The starting design was a nanobody that sat against the PB1 domain of Arabidopsis thaliana Auxin response factor 5, using its CDR2 and CDR3 loops. All structures and binding effects described here were computed, not measured.

Target sequence: RTYTKVQKTGSVGRSIDVTSFKDYEELKSAIECMFGLEGLLTHPQSSGWKLVYVDYESDVLLVGDDPWEEFVGCVRCIRILSPTE

Starting nanobody: DVQLVESGGGLVQAGGSLRLSCAASGFTISDYYMYWGRQAPGKGREWVSGISRLGRRTYYASSVKGRFTISRDNAKNTLYLQMNNLKPEDTALYYCATARIASRSADLMADYWGQGTQVTVSS

Structure prediction before any mutation:
């Protein structure tokens, strides 16, 4: 089992098992709850908050653009970016 | 000092081909997800194609998949778009852009973009 680090500047990072979720909606809701950001990662255009991930080639990508199975297979870590980042 | 300069646009008949280039200066594109967007007259901006930092992953809008090919030459600091089987609906201003975050929404994640090069496809 591989745990994925979730980081937000100014907060203690968390580790999650991405494979324990069935889709992006569940993942985003869990991360929101962990960091007190309820509703902000599901509506990024209005909130300005972004959920991104780093893959094994060190590219940074927006969470949600890829098919779920491809994301799960390539995610190395997840980052929460504030509207000012 | 940061510039992206597109070239290779022009007037072409339907079914024709064009190759766009995007030359970057003032920064190194190898650190960035690069993409092409386009804007037709009276329409919003549309993400067209993107490419990962090393070029191993390429992405295409459904409207261009199979007809357009994105590539990059990091040693020459240049991004390319090969456009084949052009259609009148491909008529637009084409621009390249950089982002540290890969996204299919062209306007959200661009750090820099160029002025664009016009592509006009006549029937």
């Amino acid at each position: 089992r591989t745990y994925t680090k979730v980081q937000k500047t100014g907060s203690v990072g968390r580790s999650i098992d991405v494979t324990s979720f069935k889709d992006y909606e569940e993942l985003k809701s869990a991360i929101e709850c962990m960091f007190g950001l309820e509703g902000l990662l599901t509506h990024p255009q209005s909130s300005g908050w972004k959920l991104v991930y780093v893959d094994y080639e060190s590219d940074v990508l927006l969470v949600g653009d890829d098919p779920w199975e491809e994301f799960v297979g390539c995610v190395r870590c997840i980052r929460i970016l504030s509207p000012t980042e | 000092d940061v510039q992206l300069v597109e070239s290779g646009g022009g007037l072409v008949q339907a079914g024709g081909s064009l190759r766009l280039s995007c030359a970057a200066s003032g920064f190194t594109i190898s650190d960035y997800y690069m993409y092409w967007g386009r804007q037709a007259p009276g329409k919003g901006r549309e993400w067209v194609s993107g490419i990962s930092r090393l070029g191993r992953r390429t992405y295409y809008a459904s409207s261009v998949k199979g007809r357009f090919t994105i590539s990059r030459d990091n040693a020459k600091n240049t991004l390319y778009l090969q456009m084949n089987n052009l259609k009148p609906e491909d008529t637009a201003l084409y621009y390249c852009a950089t982002a540290r975050i890969a996204s299919r929404s062209a306007d959200l994640m661009a750090d820099y973009w160029g002025q664009g090069t016009q592509v006009t496809v006549s029937s």

Residues are numbered sequentially along each chain, not by an antibody scheme. In CDR2, Arg53 formed a salt bridge with target Asp59, Arg56 with target Glu57, and Arg57 with target Asp55 and Asp66. In CDR3, Ile101 lay on a hydrophobic patch of target Val52, Val60, Leu61 and Leu62, while the Ala102 backbone hydrogen-bonded to the backbones of target Val60 and Leu62. Further along that loop, Ser103 met target Leu62, Arg104 met target Asp65, and Met109 rested against target Lys50. Each design was built on, and compared with, the best one so far, called the reference.

Carrying Arg53His and Arg56Asn, the binder was predicted to bind like the reference, which stayed in place. The salt bridges gave way to hydrogen bonds, from His53 to target Asp59 and from Asn56 to target Glu57. Polar side chains apparently could serve these acids without a full positive charge.

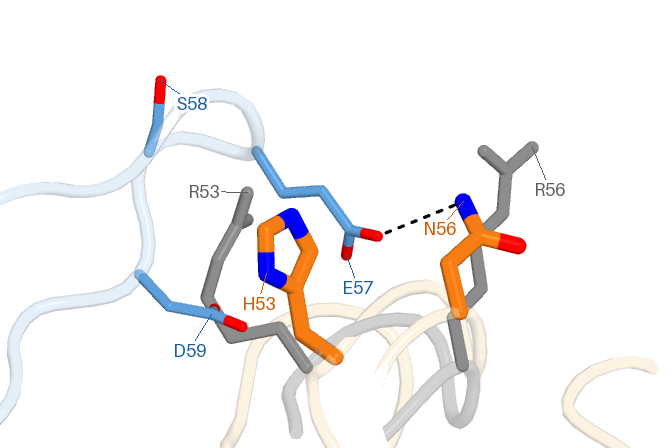
Arg53His and Arg56Asn beside target Glu57, Ser58 and Asp59, with old side chains gray, new ones orange and target residues blue. Throughout, dashed lines are the polar contacts of just the one model drawn; some don't hold up in repeat predictions, and the text doesn't count them.

With Thr28Ser and Met109Ala made, the binder was expected to bind the target equally well, and neither replacement was kept. Position 28, in CDR1, had no lasting contact with either side chain. Alanine gave up the methionine's contact with target Lys50, which suggested that this contact contributed little.

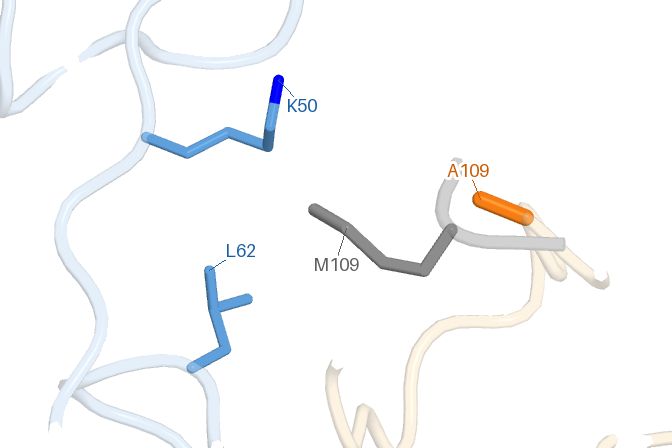
Met109Ala near target Lys50 and Leu62.

Introducing Arg53Tyr and Arg100Ser into the binder lowered its predicted affinity sharply. Arg53 had engaged target Asp59 and the Glu57 backbone, whereas Arg100 had only grazed target Val60. The design could not be placed reliably, so its new contacts were unknown. Removing positive charge opposite an acidic surface was a plausible cause, as was a poor fit of the tyrosine ring.

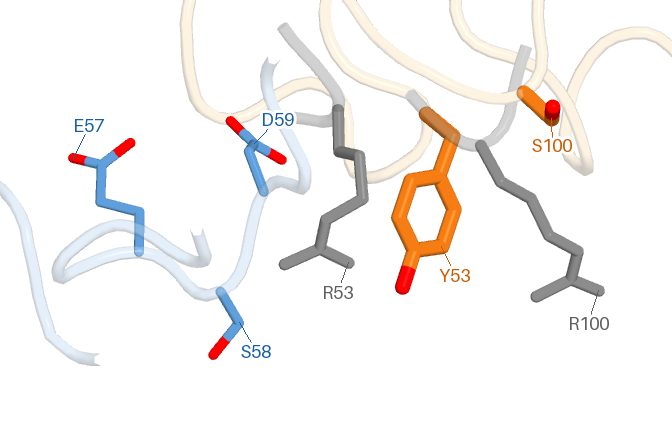
Arg53Tyr and Arg100Ser with target Glu57, Ser58 and Asp59.

When Ser52His and Ala102His were introduced into the reference, modelled binding was essentially unchanged, and the pair was set aside. His52 hydrogen-bonded to target Asp59, which serine had hardly reached, and His102 preserved the backbone pairing. However, binder Arg53, Arg56 and Arg57 each lost contact of some kind, including the Arg57 salt bridge to target Asp55, so gains and losses may have cancelled.

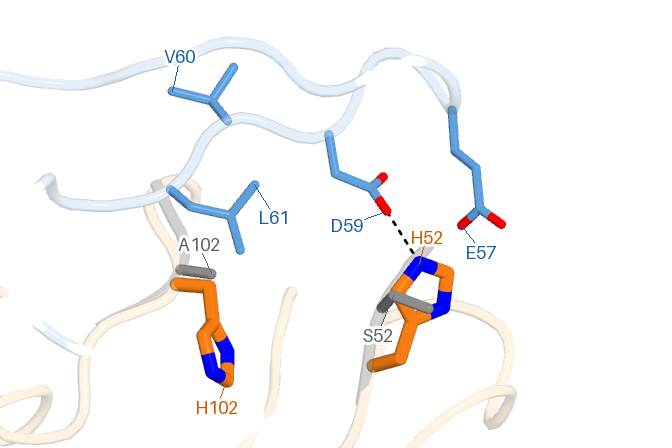
Ser52His and Ala102His alongside target Glu57, Asp59, Val60 and Leu61.

Carrying Arg53Thr and Ile101Phe, the binder was predicted to bind worse than the reference. No dependable pose emerged. Threonine could not reproduce the arginine's salt bridge to target Asp59, and phenylalanine brought more bulk to the hydrophobic patch, but this design alone could not separate the two effects.

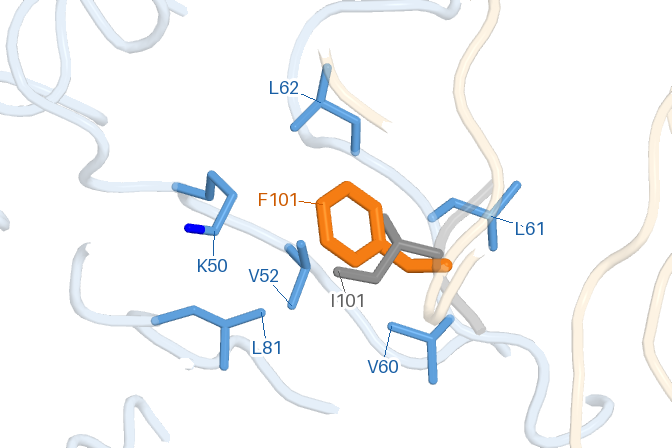
Ile101Phe among target Lys50, Val52, Val60, Leu61, Leu62 and Leu81.

With Ile101Phe and Met109Glu made, the binder was expected to bind about as well as before, so the reference stood. Compared with isoleucine, Phe101 left target Leu61 but reached Lys50 and Leu81. Glu109 found no stable partner, and binder Arg53 lost its salt bridge to target Asp59. Since the ring could be accommodated here, Arg53Thr became the likelier cause of the previous decline.

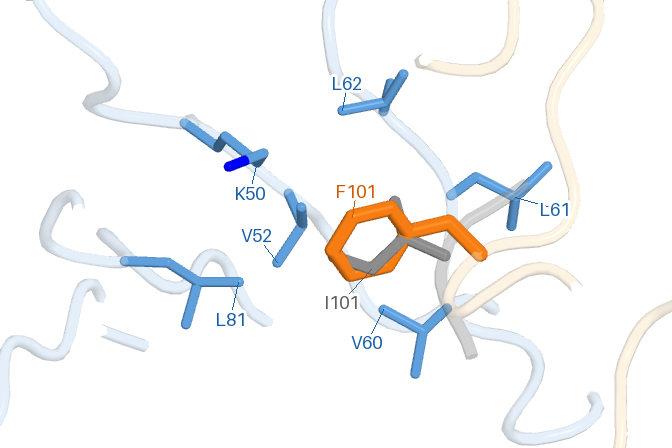
Ile101Phe at the target patch around Val52, Leu62 and Leu81.

Introducing Tyr33Phe and Ala102Lys lowered the binder's computed affinity. Tyr33 had made no persistent contact, while Ala102 had paired with the target strand and leaned on its Leu61. Lysine may have suited that setting poorly, or the tyrosine hydroxyl may have mattered indirectly. Without a trustworthy pose, the contacts could not settle it.

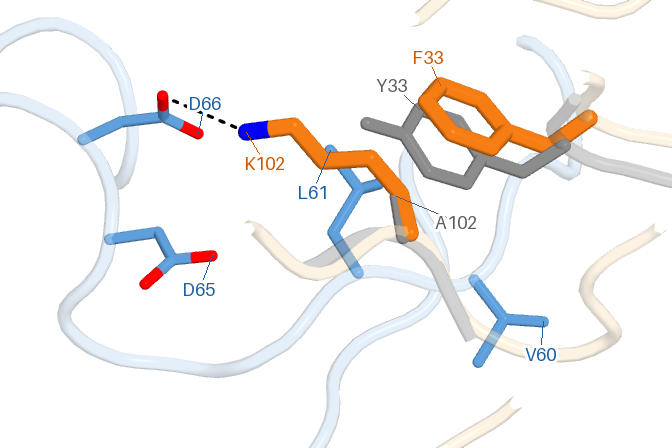
Tyr33Phe and Ala102Lys with target Val60, Leu61, Asp65 and Asp66.

When Ser105Gly and Met109Ala were introduced, predicted binding stayed about the same, and the starting design remained the reference. Gly105 brushed target Asp65, where serine had made no regular contact, and Ala109 again let go of target Lys50. Binder Arg57 gained a hydrogen bond to target Tyr53 and a salt bridge to Glu70, without evident net benefit.

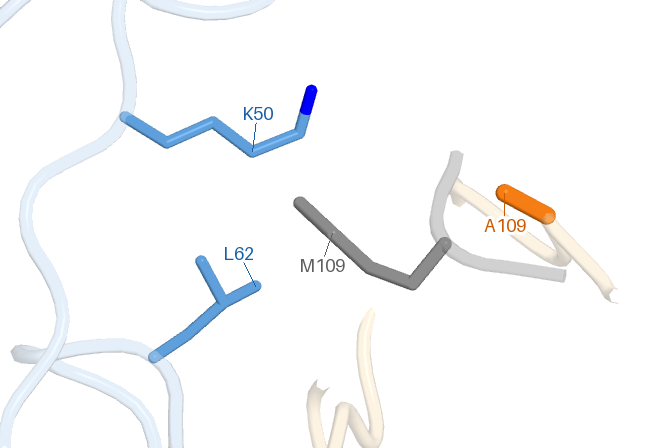
Met109Ala opposite target Lys50 and Leu62.

Carrying Ala102Gln and Ser105Gly, the binder was predicted to bind far better, and it became the reference. Gln102 kept alanine's backbone bonds and its contact with target Leu61, Gly105 lightly touched target Asp65, and binder Asp107 newly met target Gln45. These small changes did not explain so large a gain. Glycine may have let CDR3 settle differently, although it had brought no gain alongside Met109Ala.

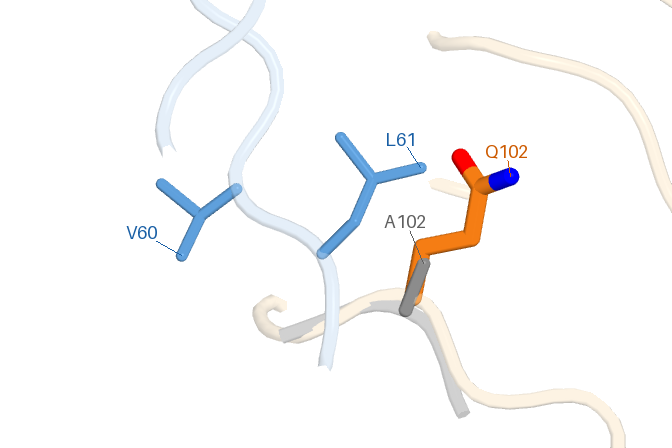
Ala102Gln next to target Val60 and Leu61.

With Tyr59Val and Ile101Leu made in this new reference, the binder was expected to bind far worse. Binder Tyr59 had only skimmed target Leu61, while Ile101 had sat against target Val52 and Leu62. The new pose was uncertain. Leucine is about as hydrophobic as isoleucine but branches farther from the backbone, so shape may have mattered, as may the loss of the tyrosine ring.

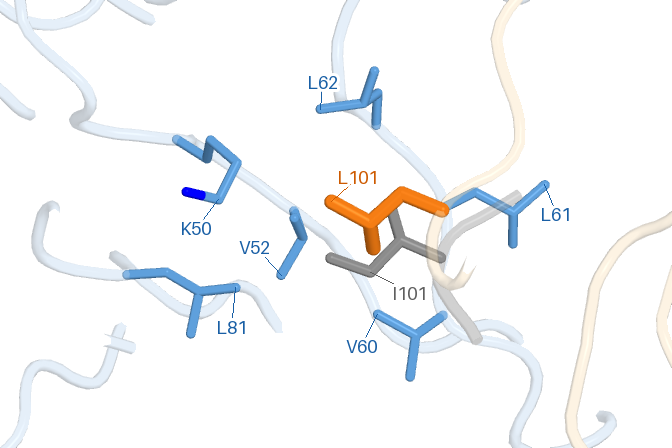
Ile101Leu facing target Val52, Val60, Leu61 and Leu62.

Introducing Ile101Leu and Ser103Arg greatly reduced predicted affinity, and no reliable placement was found. Both original residues had touched target Leu62, and a long, charged arginine might have crowded that spot. Ile101Leu was common to this steep loss and the previous one, which made it a suspect, though it was never tested alone.

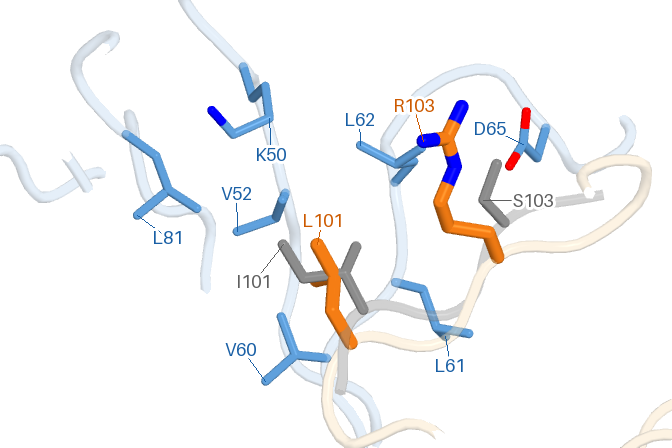
Ile101Leu and Ser103Arg around target Val52, Leu62 and Asp65.

When Tyr59Arg and Gln102Leu were introduced into the reference, modelled binding was weakened. Leu102 retained the backbone pairing and the contact with target Leu61. Binder Arg59 formed a salt bridge with target Asp66, but binder Arg104 lost its own to the same acid, and Asp107 left target Gln45. The added arginine may simply have displaced an existing partner.

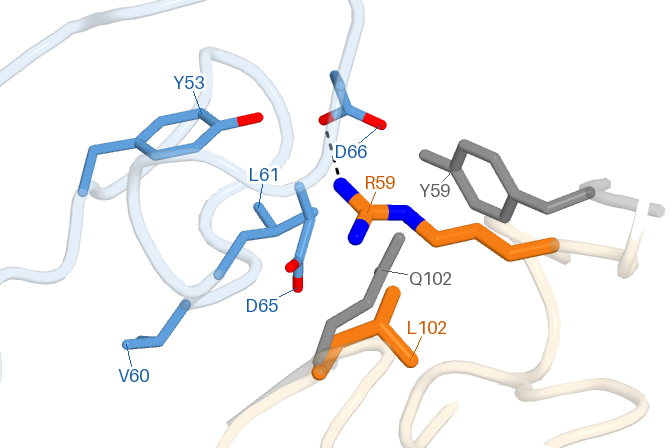
Tyr59Arg and Gln102Leu with target Tyr53, Val60, Leu61, Asp65 and Asp66.

Carrying Arg100Thr and Arg104Tyr, the binder was predicted to bind far worse than the reference, with no well-defined pose. Arg104 had lain against target Asp65 and formed a salt bridge with Asp66, which tyrosine could not replace. Arg100 had scarcely touched the target, yet both designs that removed it fell steeply, so it may have contributed through charge or loop shape.

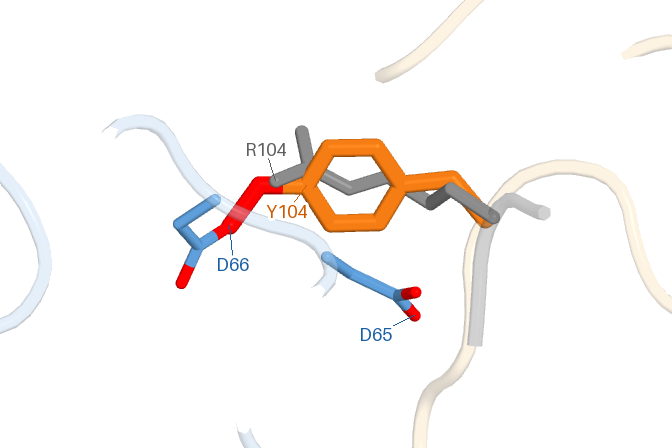
Arg104Tyr beside target Asp65 and Asp66.

With Ser52Gly and Arg56Leu made, the binder was expected to bind the target better, and both replacements were carried forward. Leu56 gave up the salt bridge to target Glu57, but lay against Tyr56 and Glu57 of the target and hydrogen-bonded to the latter through its backbone. Position 52 remained at the margin, while binder Arg53 gained hydrogen bonds with target Ser58 and Asp59. Together, the replacements seemed to seat CDR2 more closely.

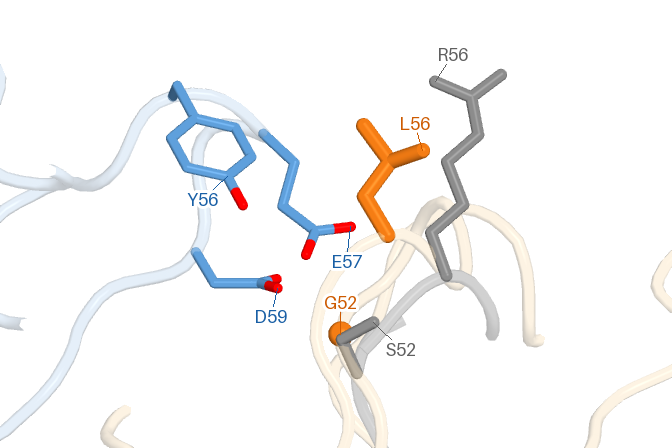
Ser52Gly and Arg56Leu by target Tyr56, Glu57 and Asp59.

Introducing Tyr59Phe and Ser103Asp kept computed affinity about level, and neither was adopted. Phe59 rested on target Leu61 as tyrosine had, suggesting that the hydroxyl was dispensable. Asp103 made firmer contact with target Leu62 but put a negative charge near target Asp65, which may have offset any benefit.

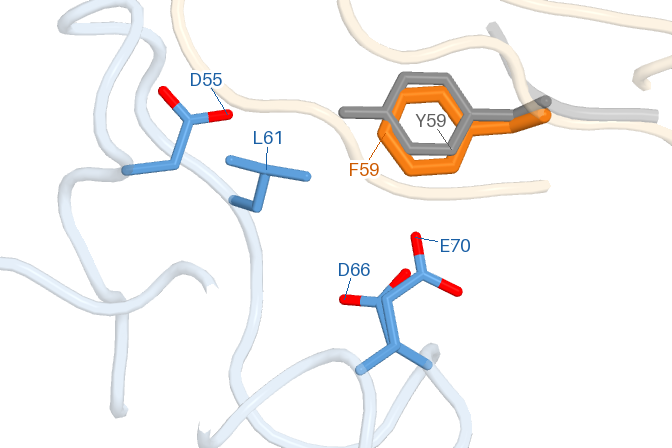
Tyr59Phe amid target Asp55, Leu61, Asp66 and Glu70.

When Tyr33His and Gly52Arg were introduced, predicted binding was much weakened. His33 contacted target Asp59, and Arg52 formed salt bridges with target Asp55, Glu57 and Asp59, where glycine had hardly touched. However, binder Arg53 lost its recently gained hydrogen bonds with target Ser58 and Asp59. The bulky arginine may have disturbed the seating of the loop by more than its salt bridges repaid.

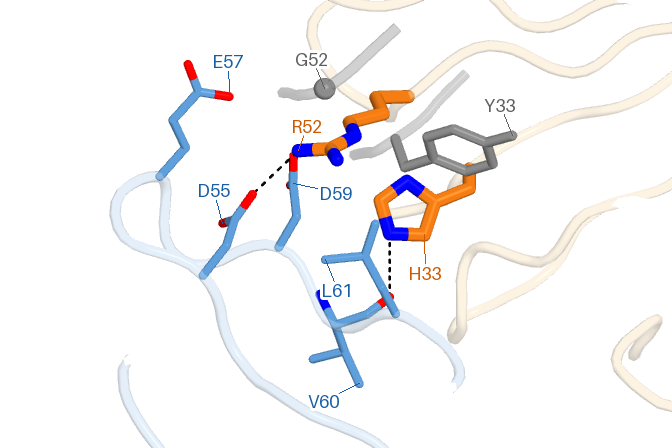
Tyr33His and Gly52Arg with target Asp55, Glu57, Asp59 and Leu61.

Carrying Gln102Ala and Met109Ala, the binder was predicted to bind better than the reference, and replaced it. The restored Ala102 held the same backbone pairing as glutamine. Ala109 lost the methionine's contacts with target Lys50 and Leu62, while binder Ser103 settled onto target Leu62 and Arg104 hydrogen-bonded to the target Asp65 backbone. Smaller side chains perhaps let CDR3 lie closer, although Met109Ala had shown no benefit in earlier pairings.

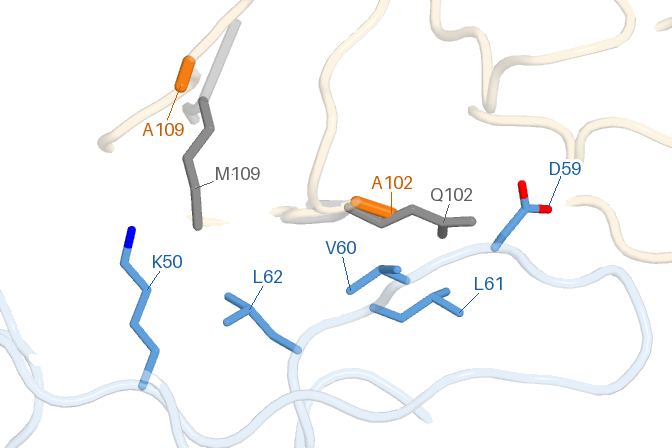
Gln102Ala and Met109Ala near target Lys50, Val60, Leu61 and Leu62.

That design was the best overall, with a confidently modelled interface and predicted binding far better than the start. It differed from the start by Ser52Gly, Arg56Leu, Ser105Gly and Met109Ala. The last two had been neutral as a pair, which pointed to the CDR2 replacements, alone or in concert with them, as the source of the gain.

Final nanobody: DVQLVESGGGLVQAGGSLRLSCAASGFTISDYYMYWGRQAPGKGREWVSGIGRLGLRTYYASSVKGRFTISRDNAKNTLYLQMNNLKPEDTALYYCATARIASRGADLAADYWGQGTQVTVSS

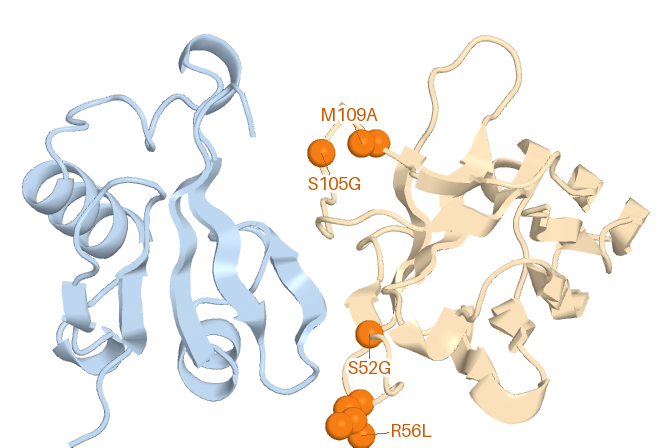
The whole final complex, with the target pale blue, the binder pale orange and side chains that differ from the start as orange spheres.

For this target, the predictions favored a CDR3 that paired its backbone at position 102 with target Val60 and Leu62. Alanine sufficed there, and glutamine and histidine were accommodated, while lysine and leucine appeared only in weaker designs. Binder position 101 called for a hydrophobic side chain over target Val52 and Leu62, with isoleucine retained and phenylalanine tolerated, and an aromatic ring at position 59 suited target Leu61.

Around that core, the predictions favored arginines at binder positions 53, 57 and 104, facing the target's Asp55, Asp59, Asp65, Asp66 and Glu70. They also favored glycine at 52 together with leucine at 56, and accepted small residues at 105 and 109. The changes to avoid, each seen only in combination, were leucine at 101, tyrosine or threonine at 53, loss of Arg100 or Arg104, and extra arginines at 52, 59 or 103. Even on this acidic surface, well-seated loops appeared to matter more than added positive charge.